Changing a minibinder against a putative inner membrane protein

The target was a putative inner membrane protein from Pseudomonadota, possibly just one domain of it: MTPRTTALAFLGHLAEGAPDRAAALLAPDAVMTFPGGATFRDLAELAAWSAPRYARIAKRIERAEESAGAVYVSGTLEGAWPDGTPFSGIRFIDRFEVADGLILRQEVWNDMAEHRP

The starting minibinder was: MSSLKSFFNLGLSSEKIDEILKSHPGFEPVEDPSPLILLEWKLGDLSVEAFFDDEGHPALRISDSDGNVYYEADYRELTEEQLREALESVLAER

All structures here, and all verdicts on whether a change helped, hurt or preserved binding, were computed rather than measured.

The first candidate combined S3Y and P33E. S3, in the binder's first helix, only grazed the target's I57, while the loop residue P33 rested against the target's R21. The prediction was that the pair weakened binding, so the starting design remained the baseline. The variant could not be placed reliably on the target, leaving no contacts to explain the loss.

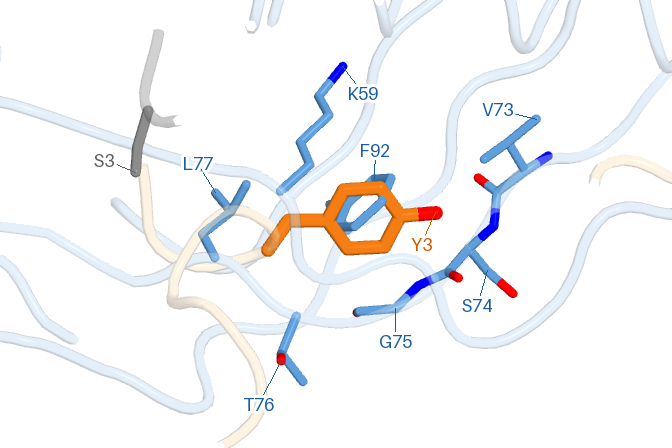
S3Y overlaid on the baseline pose near target K59, V73 and F92, with the old side chain gray, the new one orange and target residues blue. Dashes in these pictures mark polar contacts in a single prediction; the description keeps to bonds found in a majority of the models.

Next came M1Q and L38A. The binder's M1 had no lasting contact, but L38, on its first strand, lay against A9 and G12 of a target helix. Predicted affinity came out behind the baseline, with no dependable pose. Alanine and glycine leave a helix surface exposed, and a side chain as short as A38 may have been unable to cover it.

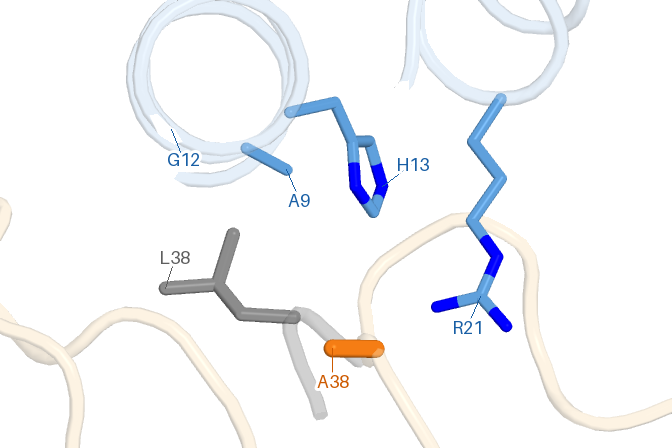
L38A beside target A9, G12, H13 and R21.

Another candidate paired L4F with S14R. L4, in the binder's first helix, brushed the target's A15, and S14, in the second, hydrogen-bonded to the target's E16. The modelled interface became neither stronger nor weaker to any clear degree, and the baseline stayed. F4 skimmed target A15, I57 and I61, and R14 leaned against E16. As the pose shifted, binder P35 reached target A24 while binder L36 left target T5, so gains and losses may have cancelled.

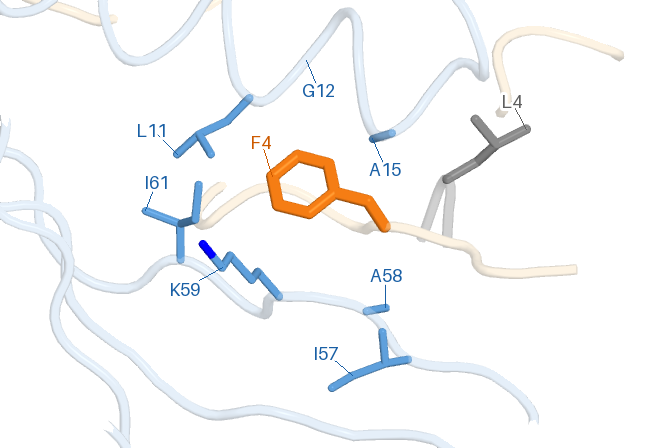
L4F among target L11, A15, I57 and I61.

The same positions, next to target A15 and E16, were then changed by L4Y and S14D. These lowered predicted affinity, and no trustworthy pose emerged. Aspartate would bring a negative charge close to E16, a plausible source of repulsion, although the tyrosine could also have been responsible.

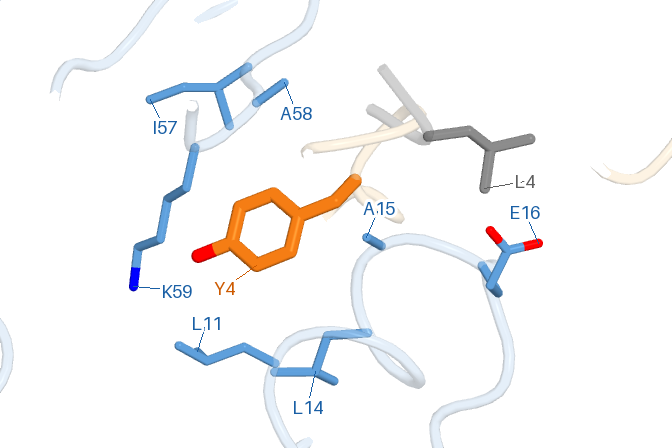
L4Y overlaid on the baseline pose near target L11, A15, E16 and I57.

P35M and E55D both altered binder loops. P35 hydrogen-bonded through its backbone to the target's H13 and sat against L25, while E55 had only glancing contact with the target's R4. The expectation was weaker binding, and the binder's position was uncertain. Proline restricts the backbone, so replacing it may have loosened the loop that met H13.

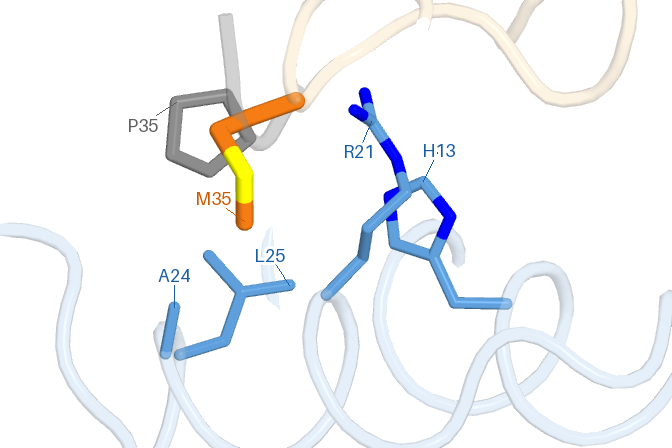
P35M beside target H13, R21, A24 and L25.

P33K and L38D introduced charges where the binder had touched target R21 and the A9 and G12 patch, respectively. This variant's computed affinity fell behind the baseline, and it found no convincing pose. Lysine could repel R21, and aspartate would be costly to bury against a nonpolar surface.

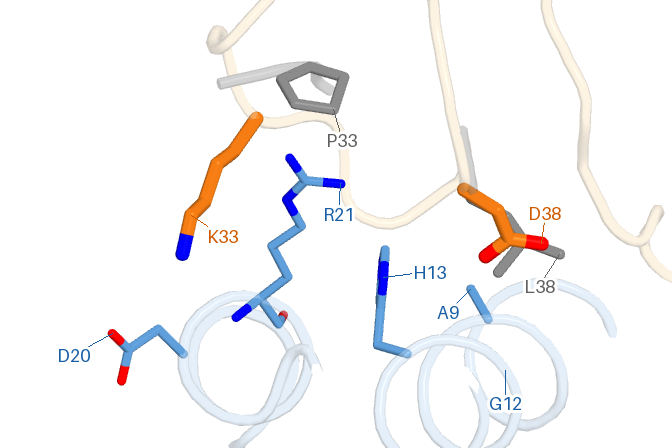
L38D and P33K overlaid on the baseline pose near target A9, G12, H13 and R21.

The following candidate carried F7Y and D53N. F7, in the binder's first helix, had no consistent contact, and D53, on its second strand, made a backbone hydrogen bond to the target's T5. The predicted interface probably became weaker. With no reliable pose, the effect of these modest substitutions went unexplained.

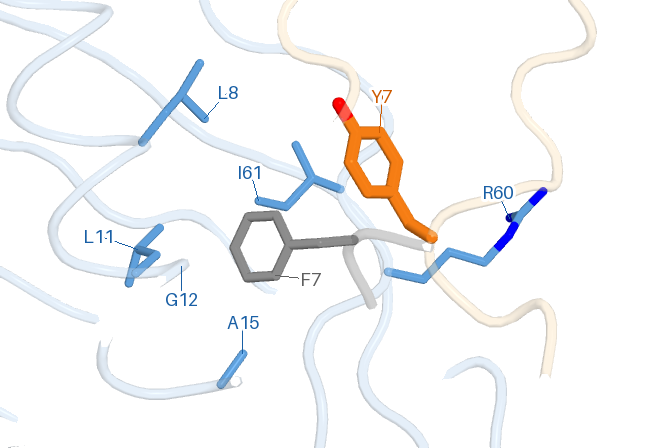
F7Y near target L8, L11, A15 and I61.

L4N and P35W replaced the leucine that brushed target A15 and the proline that met target H13 and L25. Together they reduced predicted affinity and left the pose unresolved. Tryptophan is much bulkier than proline and lacks its backbone constraint, which might have disturbed the loop, though the polar N4 could have contributed.

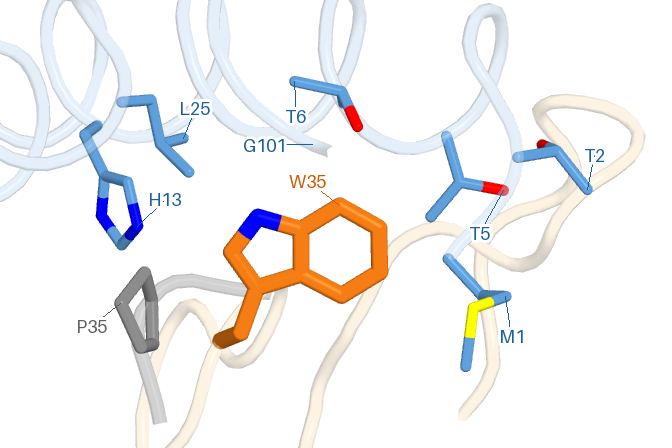
P35W overlaid on the baseline pose near target T5, H13 and L25.

S6Y and F8Y put tyrosines into the binder's first helix, where S6 had grazed the target's A58 and F8 had no stable contact. The prediction was that binding stayed about the same, and neither change was kept. The pose was uncertain, so the tie said little about what either position preferred.

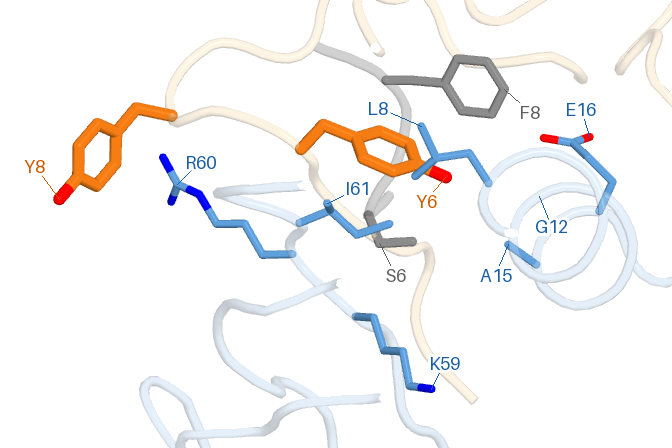
F8Y and S6Y overlaid on the baseline pose near target L8, G12, K59 and I61.

L38K and F52L changed the binder's strands. L38 covered target A9 and G12, and F52 lay against the target's L8. Modelled affinity came out below the baseline, without a credible pose. Lysine may have suited the nonpolar patch as poorly as aspartate, and leucine offered L8 less surface than a phenyl ring.

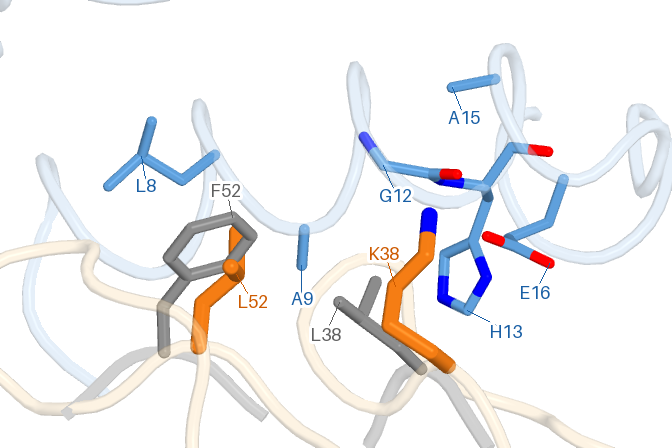
L38K and F52L overlaid on the baseline pose near target L8, A9 and G12.

P33D and P35T removed the loop prolines that touched target R21, H13 and L25. Under these changes the interface was predicted to weaken, and the binder could not be positioned with any certainty. Aspartate might have been expected to attract R21, but the loop's shape perhaps mattered more than its charge.

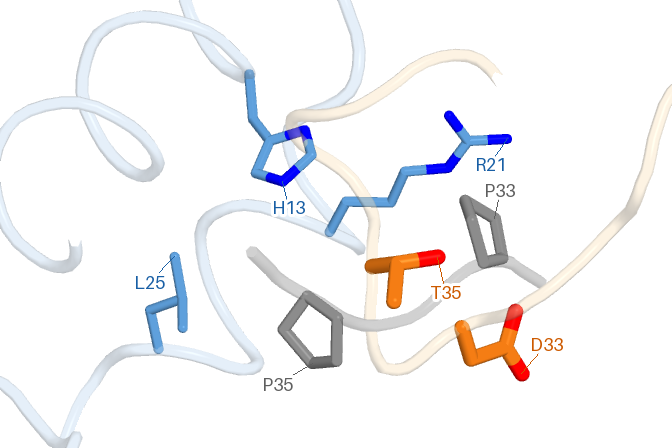
P35T and P33D overlaid on the baseline pose near target H13, R21 and L25.

Then came F7M and L36M. Binder F7 had no regular partner on the target, and L36, in the loop, rested on target T5. The pair raised predicted affinity by a large margin and became the new baseline.

In a shifted pose, M7 nestled against L11 and A15 on the target's helix and K59 and I61 on its strand, and formed a backbone-to-backbone hydrogen bond with I61. M36 spread across target M1, T5, T6 and A9. Binder S3, L4 and F8 also settled against target A15, G12 and L8, respectively. Flexible methionine plausibly fitted between helix and strand where a rigid ring could not, but neither change was tested alone.

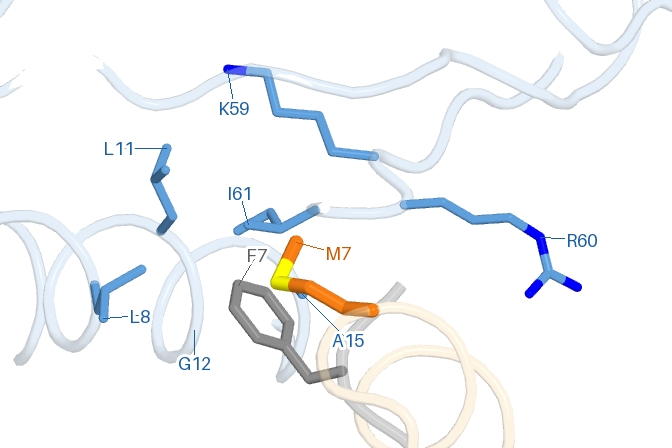
F7M among target L11, A15, K59 and I61.

On that baseline, S14R was tried with L87V, in the binder's third helix. Neither S14 nor L87 held a steady contact in the shifted pose. The prediction was stronger binding, and both changes were carried forward. R14 lightly touched the target's E16, while V87 made no lasting contact. Charge attraction is a reasonable explanation, but S14R had brought no net gain earlier alongside L4F, so any benefit may depend on the pose or the accompanying change.

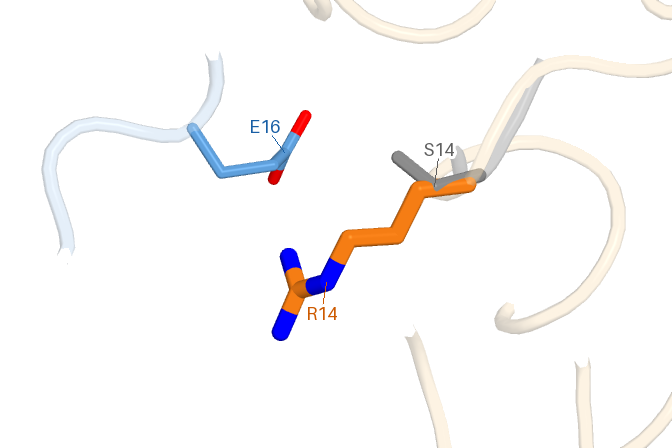
S14R beside target E16.

L4I and M7P returned to the binder's first helix. L4 now lay against target G12 and E16, and M7 bridged the target's helix and strand. Predicted affinity came out far behind the baseline. The pose moved, I4 met target A15 instead, and P7 only skimmed A15 and K59, losing the hydrogen bond to I61. Binder S3 and F8 lost contacts too. Proline has no backbone NH and tends to distort helices, so it may have unseated this whole stretch.

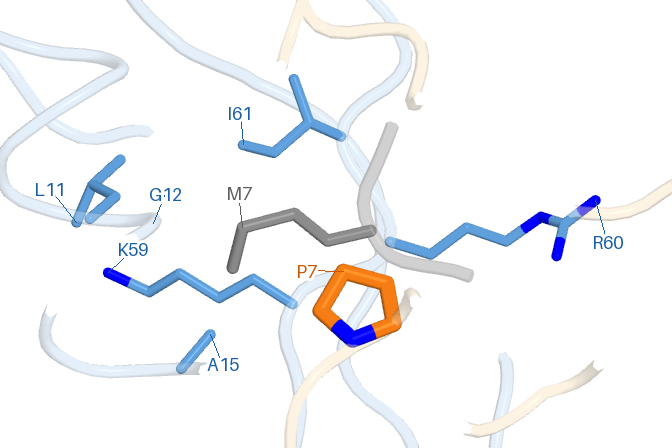
M7P near target L11, A15, K59 and I61.

M7Y and L38M followed. M7 sat among target L11, A15, K59 and I61, while L38 covered target G12 and made a backbone hydrogen bond to R21. The modelled interface became much weaker. Y7 kept the hydrogen bond to I61 and touched A15, A58 and K59, but no longer packed against L11 or I61. M38 lay across A9, G12 and H13 without the bond to R21, and binder F8 lost target L8. The ring seemingly could not fill methionine's space, though L38M may share the blame.

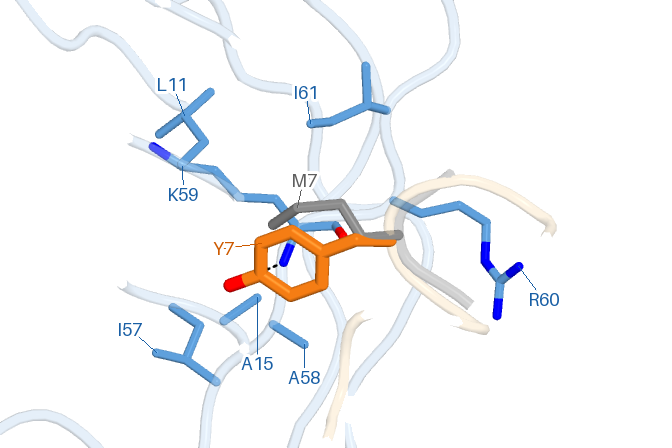
M7Y among target L11, A15, A58, K59 and I61.

Another candidate combined F52M and D54V. The binder's F52 covered target T5, L8 and A9, and the adjacent loop's D54 brushed target T2 and R4. The changes sharply lowered predicted affinity. M52 touched target L8 and G12, and V54 made only faint contacts around R4. The binder shifted, with its L4 moving to target A47 and its K5 bonding to the backbone of target A51 and Y54, while its first helix gave up contacts with G12, A15 and E16. Losing the broad ring, or the negative charge near R4, may have let it slide.

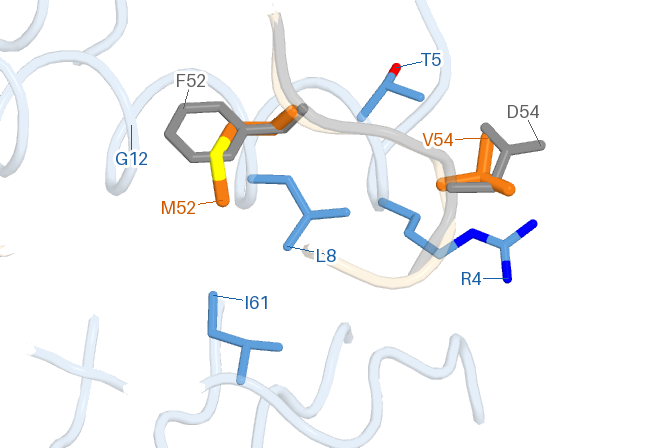
F52M and D54V near target R4, T5, L8 and G12, with the old binder overlaid on the new pose.

S3D and I37V changed a helix residue that rested on target A15 and a loop residue that grazed target H13 and R21. The prediction was that they strengthened binding, and both were kept. D3 only brushed A15 and A58, but V37 gained a backbone hydrogen bond to H13, and binder P35 reached R21. The smaller valine may have let the loop sit closer, while aspartate can stabilize the start of a helix. Their separate effects were unknown.

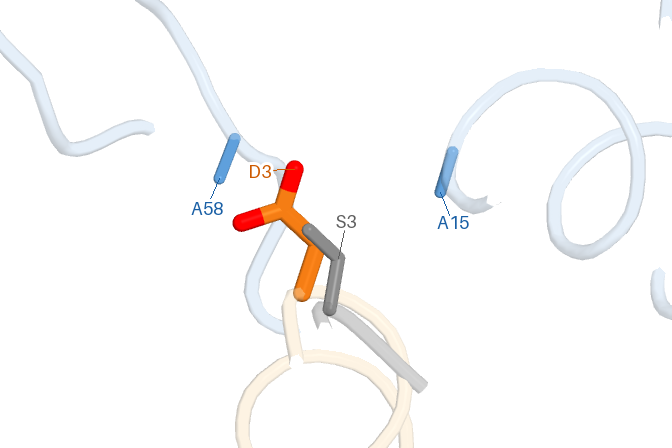
S3D beside target A15 and A58.

That candidate was the best overall, with a confidently modelled interface and far better predicted binding than the start. It carried S3D, F7M, S14R, L36M, I37V and L87V: MSDLKSMFNLGLSREKIDEILKSHPGFEPVEDPSPMVLLEWKLGDLSVEAFFDDEGHPALRISDSDGNVYYEADYRELTEEQLREAVESVLAER

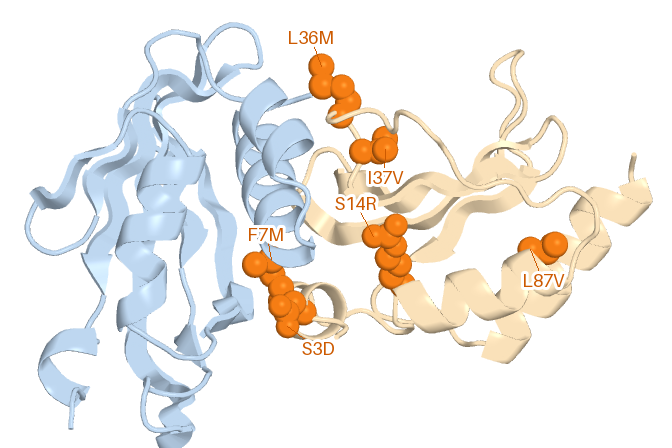
The final complex, with the target pale blue, the binder pale orange and side chains that differ from the start as orange spheres.

For this target, the predictions favored a flexible, nonpolar methionine at binder position 7, reaching target L11, A15, K59 and I61 while its backbone bonded to I61. Around it, they favored nonpolar cover for the target's helix: binder L4 and L38 over G12, binder F8 over L8, G12 and I61, and the aromatic F52 over T5 and L8.

They also favored a binder loop with P33 against target R21, P35 against R21, A24 and L25, M36 against target M1, and backbone hydrogen bonds from P35 and V37 to H13. Among the polar contacts, binder R14 ended up in a salt bridge with target E16, and binder D54 made a backbone hydrogen bond to target R4.

The predictions argued against proline or aromatic rings at binder position 7, small or charged residues at 38, aspartate at 14, and giving up P33, P35 or F52. Every candidate carried two changes, so these preferences were inferred from pairs rather than established one residue at a time.